The surface covered here is a largely helical patch, bordered by loops, on an odorant binding protein from Liriomyza. The binder is a nanobody (VHH) of 116 residues. Every complex is a computer model, and every binding outcome is predicted rather than measured.

Target sequence: MKFITFLLCAGAALAFVQCQDMPEKMKAIKEACQVESRASEDDIKAIAQGMPATSREGKCYHACFMKKLEVLSESGKLDAVKTKAFVSTLSQGNDLTTFMDIIDNCAPIEVEANHCEAASQYADCFTTMAKDKGVKLPRL

Starting nanobody: EVQLVESGGGLVQAGGSLRLFCAASGFVFEYAEMAWLRQAPGKRREWVALIDTLGSTKYADSVKDRFTISRDNAKNTVSLQMNSLKPEDTAIYFCARILLQVPDLWGQGTQVTVSS

This is the structural model for those sequences.
């Protein structure tokens, strides 16, 4: 039994910790972003499998998801520090060093003001560099 | 393998001090936000202290000015210095990695018992 996965609701320190575990947080993010973007289930499945978003709704789902993960800022720019923090929980070893390099190279690119397009542009940068470096991007 | 191992717990008299340590392995520690949480018998687990990747800290009101969280990125450790301990600080203390403001990795915990 994983006692450590129980929700942390004790005390009045709500500013530190949300009352959920990580799987519940990820489910809530996916559901909220599906509602916000109106992306189809096919769009969501494709994105979850690492496929590029092709519809506006799919691009907006991806942008929403990146914002909820805090990897895309409210200004529509990639947050390199938070993106590295997130990737470090999903990857280990030599691939992790490569992902850190990819993030450093992709974060400063110029992107469109439209956040849905910006997210797509960052995703394209990640995908292109991952392919060039012979690594697979981590999946959520 | 990814793990957190706490140590330094024990029995201490009220008003005393204790220092907890957490050894992290299997991930790039300097990119992780880290926290201490605690669970008293029969109670829910609660936040104690948080330290982000830049060393900035936050504390629960009940421990502010008595406890100090710190990190050593060269040694992959998080520490909790606990001063002016009270019986209500009695709990199992857990080191945790924090992602998106929730814990995603826990240690097994170390017992701290503060006697009157």

Numbering runs sequentially along each chain rather than by an antibody scheme. Substitutions are always in the binder and are made on the current lead, which is initially the starting nanobody.

## Step 1: T53D

Problem: T53 is in CDR2. The starting nanobody cannot be placed reliably on the target, so its contacts are unknown. Is T53D predicted to leave binding intact?

Solution: No, it impairs predicted binding and is dropped. The variant's placement is also uncertain, so no contact explains the cost of the added negative charge.

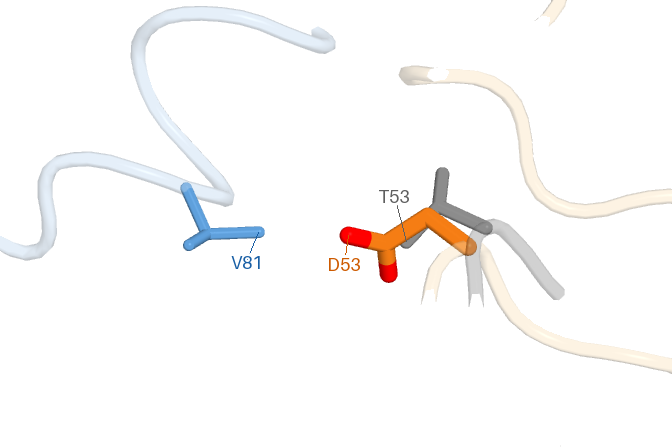
T53D near target V81, with the old side chain in gray, the new one in orange and target residues in blue. The close-ups each come from a single predicted structure, whose polar contacts are dashed; the text follows the consensus of the predictions, so the two can differ.

## Step 2: L100P

Problem: L100, in CDR3, has no established partner. Rate L100P for predicted binding: helps, hurts or neutral?

Solution: It hurts, so L100 stays. The binding mode remains unresolved. Proline restricts the backbone and removes much of leucine's hydrophobic reach, either of which could matter.

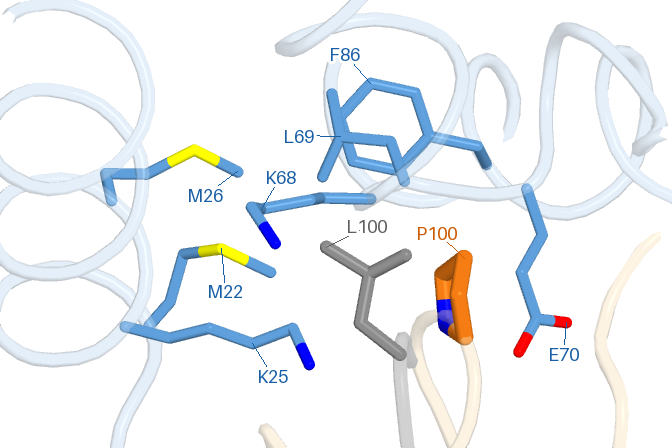
L100P with target residues including M22, K25, L69 and F86.

## Step 3: Y59E

Problem: The contacts of Y59, in CDR2, are likewise unknown. Can Y59E be regarded as beneficial for modelled engagement of the target?

Solution: No, it is inconsequential and is not kept. With neither design docking convincingly, this exchange of an aromatic ring for an acid reveals little.

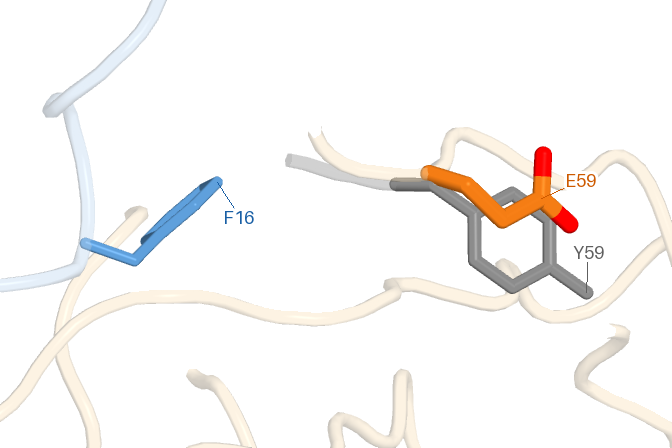
Y59E near target F16.

## Step 4: Y59N+V102Y

Problem: Neither Y59 nor CDR3's V102 has a defined partner. Rank Y59N+V102Y against the current lead: which is predicted to bind more strongly?

Solution: The current lead, which stays. The variant has no dependable placement, and the loss cannot be divided between the smaller residue at 59 and the bulkier one at 102.

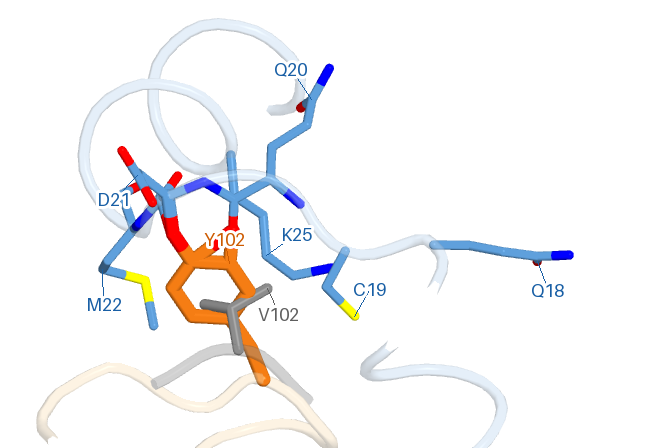
V102Y with target Q18, Q20, D21, M22 and K25.

## Step 5: F27G

Problem: F27, in CDR1, also lacks known contacts. Would F27G be expected to help or hurt the interaction?

Solution: Help, and the variant becomes the current lead. The nanobody now takes up a credible position, although G27 makes no consistent contact with the target. The effect is probably indirect, perhaps through the shape of CDR1.

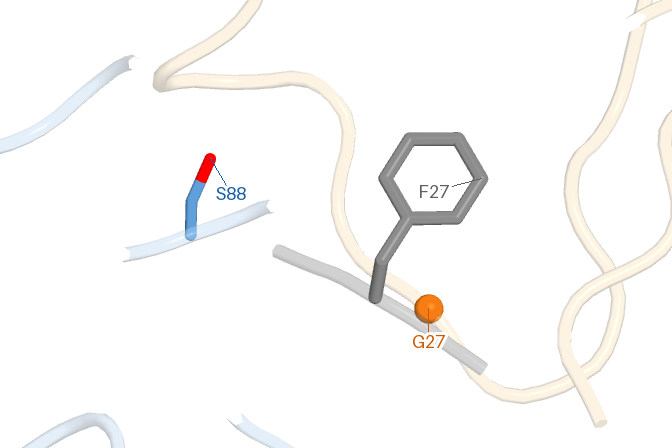
F27G near target S88.

## Step 6: A32H+V102I

Problem: A32, in CDR1, has no regular partner, while V102 rests against target Q20, D21, M22 and K25. Does A32H+V102I leave predicted binding intact?

Solution: Yes, and it improves it, so both are carried forward. H32 lies against target A85 and hydrogen bonds to T89, while I102 keeps Q20, D21 and K25.

As the nanobody resettles, its Y31 moves from target S88 to A85, T53 reaches V81 and L100 reaches F86. Binder W47 and R97 lose their packing with V17 and T89, respectively. Histidine's mix of ring surface and polar atoms plausibly suits this helix, but neither substitution can be credited alone.

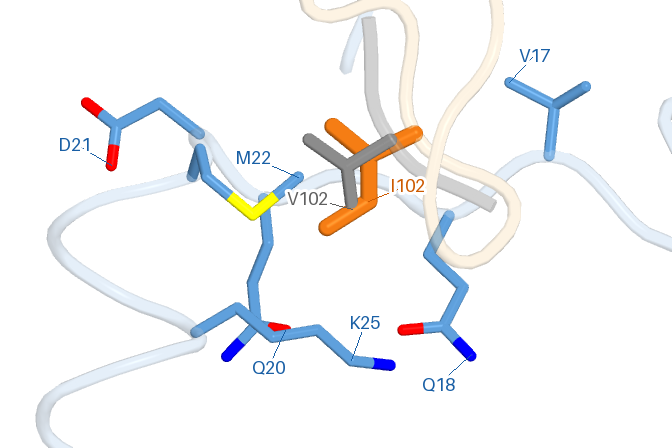
V102I with target Q20, D21, M22 and K25.

## Step 7: V28P+Q101D

Problem: V28, in CDR1, has no persistent contact. Q101, in CDR3, hydrogen bonds with target Q18, including backbone to backbone. Rate V28P+Q101D for predicted binding: helps, hurts or neutral?

Solution: Neutral, and the pair is set aside. P28 only grazes target L96, D101 brushes F6, and the repositioned binder loses the bond from H32 to T89. Either the lost bonds matter little or something offsets them.

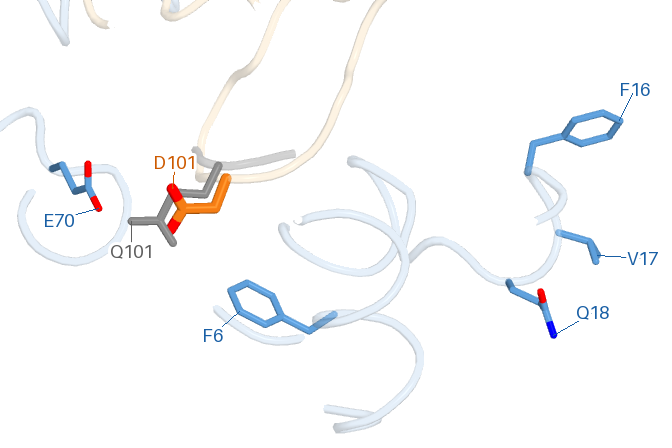
Q101D with target residues including F6, V17 and Q18.

## Step 8: I98V

Problem: I98, in CDR3, makes no lasting contact with the target. Can I98V be regarded as beneficial for modelled engagement?

Solution: Yes, it is beneficial and joins the current lead. V98 has no partner either, but the binder adjusts and I102 gains contact with target M22. Removing a methylene group may let CDR3 settle more favorably.

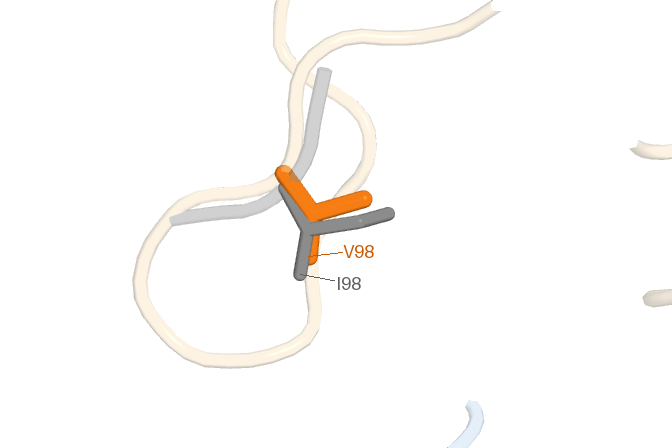
I98V, with no target residue close enough to be drawn.

## Step 9: E33K

Problem: E33, in CDR1, lightly touches target K82. Rank E33K against the current lead: which is predicted to bind more strongly?

Solution: The current lead, by a wide margin, so E33 stays. K33 finds no partner, the binder moves, and T53 loses target V81. The likely cause is charge reversal, which turns attraction to K82 into repulsion.

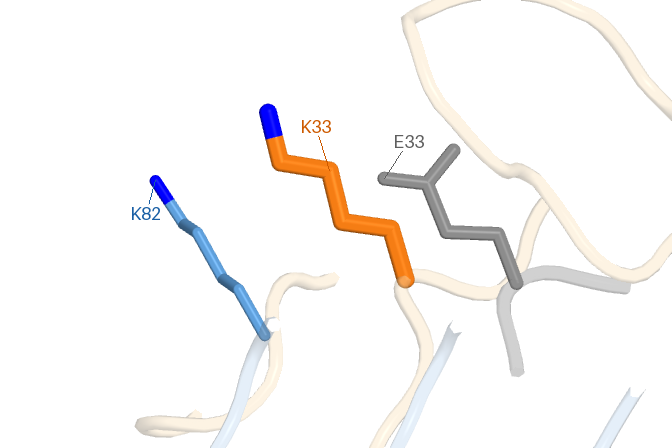
E33K near target K82.

## Step 10: T53V

Problem: T53 sits against target V81. Would T53V be expected to help or hurt the interaction?

Solution: Hurt, and it is discarded. V53 still meets V81, but the binder's position changes and L100 loses target F86. Valine resembles threonine in shape but has no hydroxyl. Since aspartate also fared worse, this site may prefer a small, neutral, polar side chain.

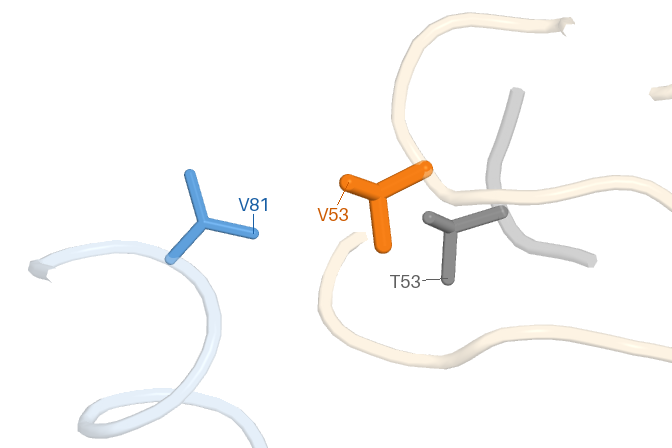
T53V beside target V81.

## Step 11: H32K

Problem: H32 now lies against target A85 and hydrogen bonds to both its backbone and S88. Is H32K predicted to leave binding intact?

Solution: No, it severely impairs predicted binding, and H32 is retained. The variant can no longer be placed with confidence. A flexible, charged lysine probably cannot reproduce the compact ring's packing and hydrogen bond geometry.

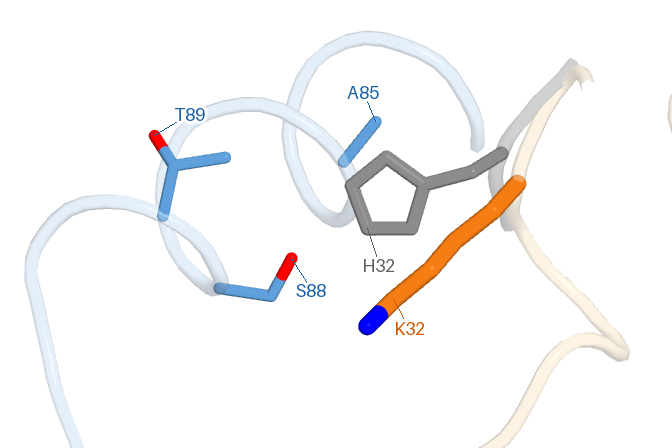
H32K, with the variant laid onto the earlier design's pose, beside target A85, S88 and T89.

## Step 12: G27F+V28P

Problem: G27 has no regular contact, while V28 now leans on target L96. Rate G27F+V28P for predicted binding: helps, hurts or neutral?

Solution: It helps, and both enter the current lead. P28 nestles against target S88 and M100, while F27 has no steady partner. In the adjusted complex, H32 gives up its bond to the A85 backbone and I102 leaves Q20.

Proline may stiffen CDR1 while supplying nonpolar surface. Yet removing F27 helped earlier, and V28P was part of a neutral pair, so both positions appear to depend on context.

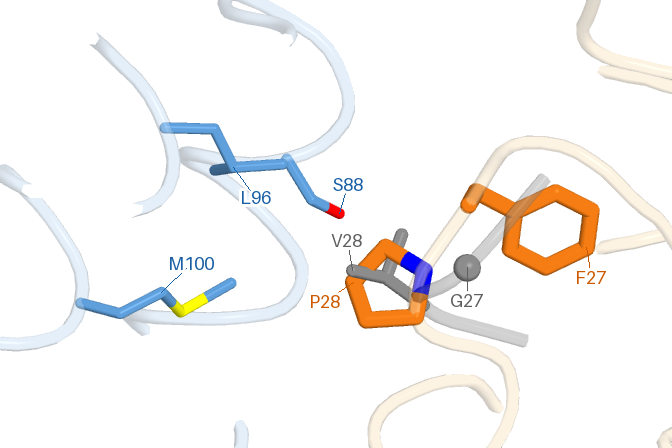
G27F+V28P with target S88, L96 and M100.

## Step 13: L99K+I102M

Problem: In CDR3, L99 contacts target M22 and F86, and I102 contacts M22 and K25. Can L99K+I102M be regarded as beneficial for modelled engagement?

Solution: No, it is highly detrimental and is rejected. No reliable binding mode remains. Placing a charge against methionine and phenylalanine is a plausible cause, though the more flexible M102 may also contribute.

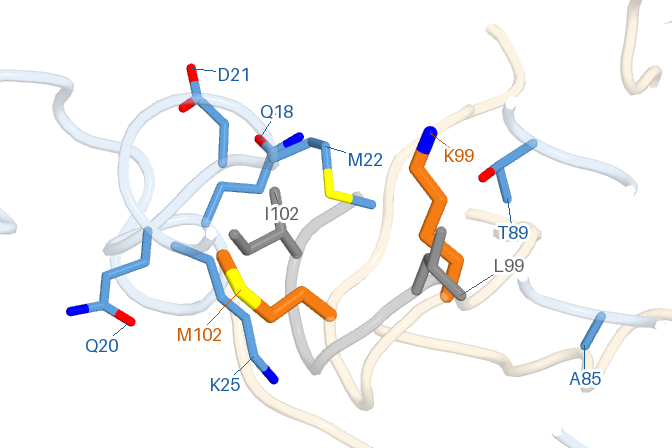
L99K+I102M with target residues including M22, K25, A85 and T89.

## Step 14: L105E

Problem: L105, in CDR3, has no sustained contact with the target. Rank L105E against the current lead: which is predicted to bind more strongly?

Solution: Neither; they look equivalent, and L105 remains. E105 also stays out of the interface, which probably explains why the charge is tolerated.

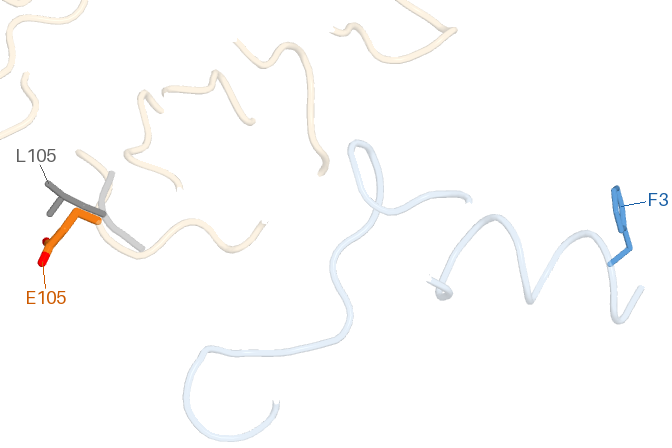
L105E near target F3.

## Step 15: E33K+I102L

Problem: E33 now forms a salt bridge with target K82, and I102 rests on M22 and K25. Would E33K+I102L be expected to help or hurt the interaction?

Solution: Hurt, so neither is kept. K33 loses the salt bridge, while L102 keeps M22 and K25 and adds Q18, Q20 and D21. E33K was damaging alone in an earlier lead, making it the likelier cause. The separate effect of leucine is unknown.

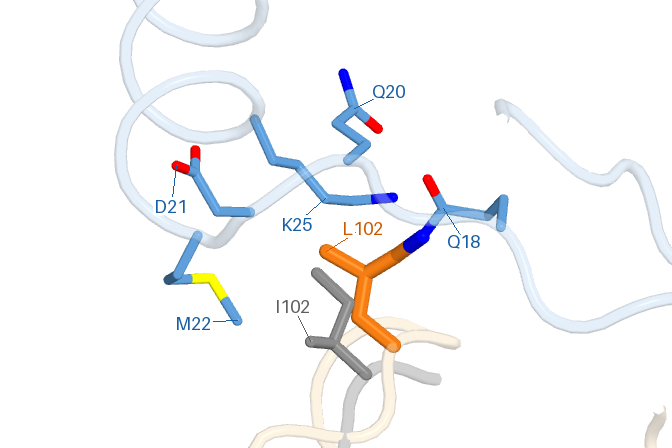
I102L with target Q18, Q20, D21, M22 and K25.

## Step 16: Q101D

Problem: In the current lead, Q101 no longer has a consistent partner. Does Q101D leave predicted binding intact?

Solution: Yes, essentially untouched, and the lead is unchanged. D101 also lacks a partner, although neighboring L100 loses a backbone hydrogen bond to target K25. Position 101 seems to contribute little.

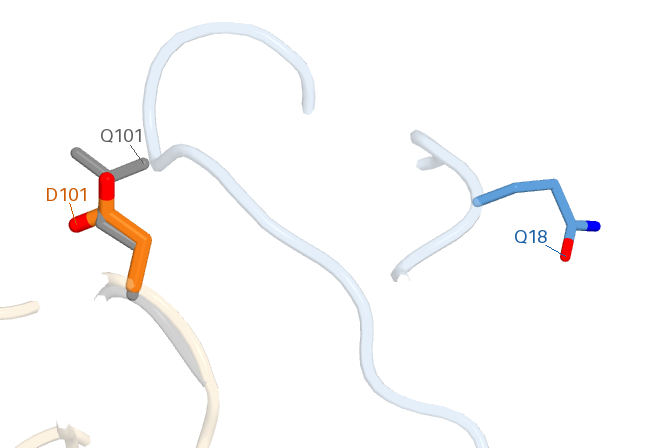
Q101D near target Q18.

## Step 17: Y31M

Problem: Y31, in CDR1, spreads over target V81, K84 and A85. Rate Y31M for predicted binding: helps, hurts or neutral?

Solution: It hurts badly, so Y31 stays. M31 keeps K84 and A85 but exchanges V81 for M100. Elsewhere, binder T53 loses V81, E33 loses its salt bridge to K82, and L100 loses its backbone bond to K25. The broad, rigid ring probably braces the interface in a way methionine cannot.

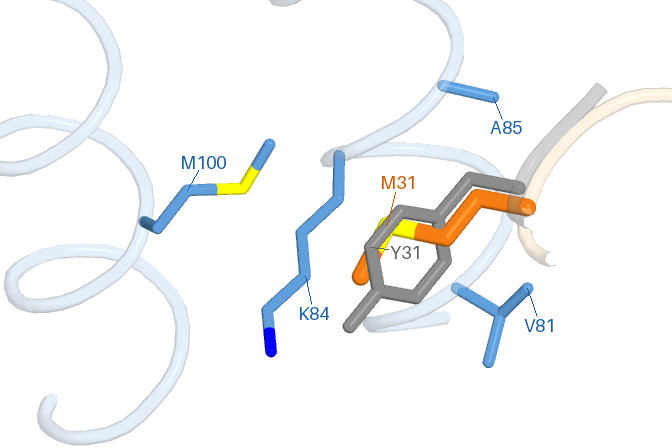
Y31M with target V81, K84, A85 and M100.

## Step 18: R97E

Problem: R97, at the base of CDR3, makes only glancing contact with target T89. Can R97E be regarded as beneficial for modelled engagement?

Solution: No, it is strongly detrimental and is dropped. E97 still skims T89, but the binder moves and L100 loses target M22. The local contact does not explain so large a loss; arginine may support the loop's shape or charge balance.

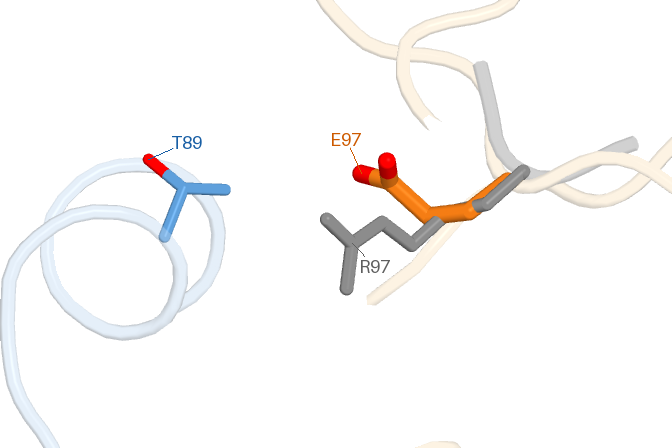
R97E near target T89.

## What this target wants

The best design is the lead from step 12, which differs from the start by V28P+A32H+I98V+V102I. It has a confidently modelled interface and far better predicted binding than the starting nanobody.

Final sequence: EVQLVESGGGLVQAGGSLRLFCAASGFPFEYHEMAWLRQAPGKRREWVALIDTLGSTKYADSVKDRFTISRDNAKNTVSLQMNSLKPEDTAIYFCARVLLQIPDLWGQGTQVTVSS

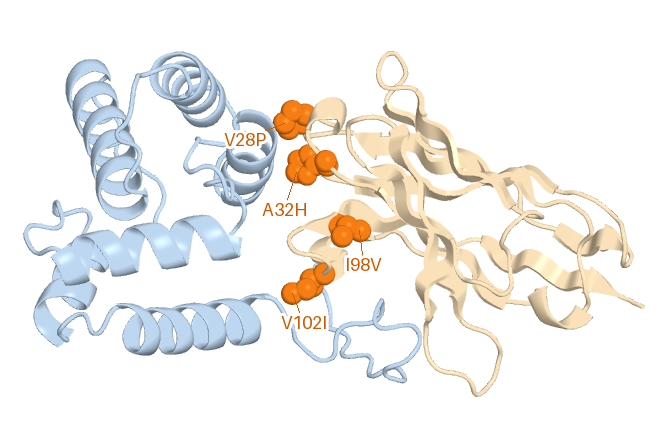
The final complex, with the target in pale blue, the binder in pale orange and side chains that differ from the start as orange spheres.

Along the target helix from V81 to T89, the predictions favor an aromatic Y31 covering V81, K84 and A85, a histidine at 32 meeting A85 and hydrogen bonding to S88, and an acidic E33 paired with K82. Binder P28 adds compact nonpolar contact with S88 and M100, and the small, polar T53 rests against V81.

Around target M22, they favor aliphatic side chains in CDR3. Binder L99 meets M22 and F86, L100 covers M22, K25, L69 and E70 while bonding to K25 through backbone, and I102 meets M22 and K25. Binder V98 and R97 appear to help indirectly. Framework R45 and W47 touch target L8 and V17, respectively, but their importance is untested.

Positions 101 and 105 accept acidic residues with little predicted change. The models argue against lysine at 32 or 33, methionine at 31, aspartate or valine at 53, glutamate at 97, proline at 100 and, less certainly, a charge at 99.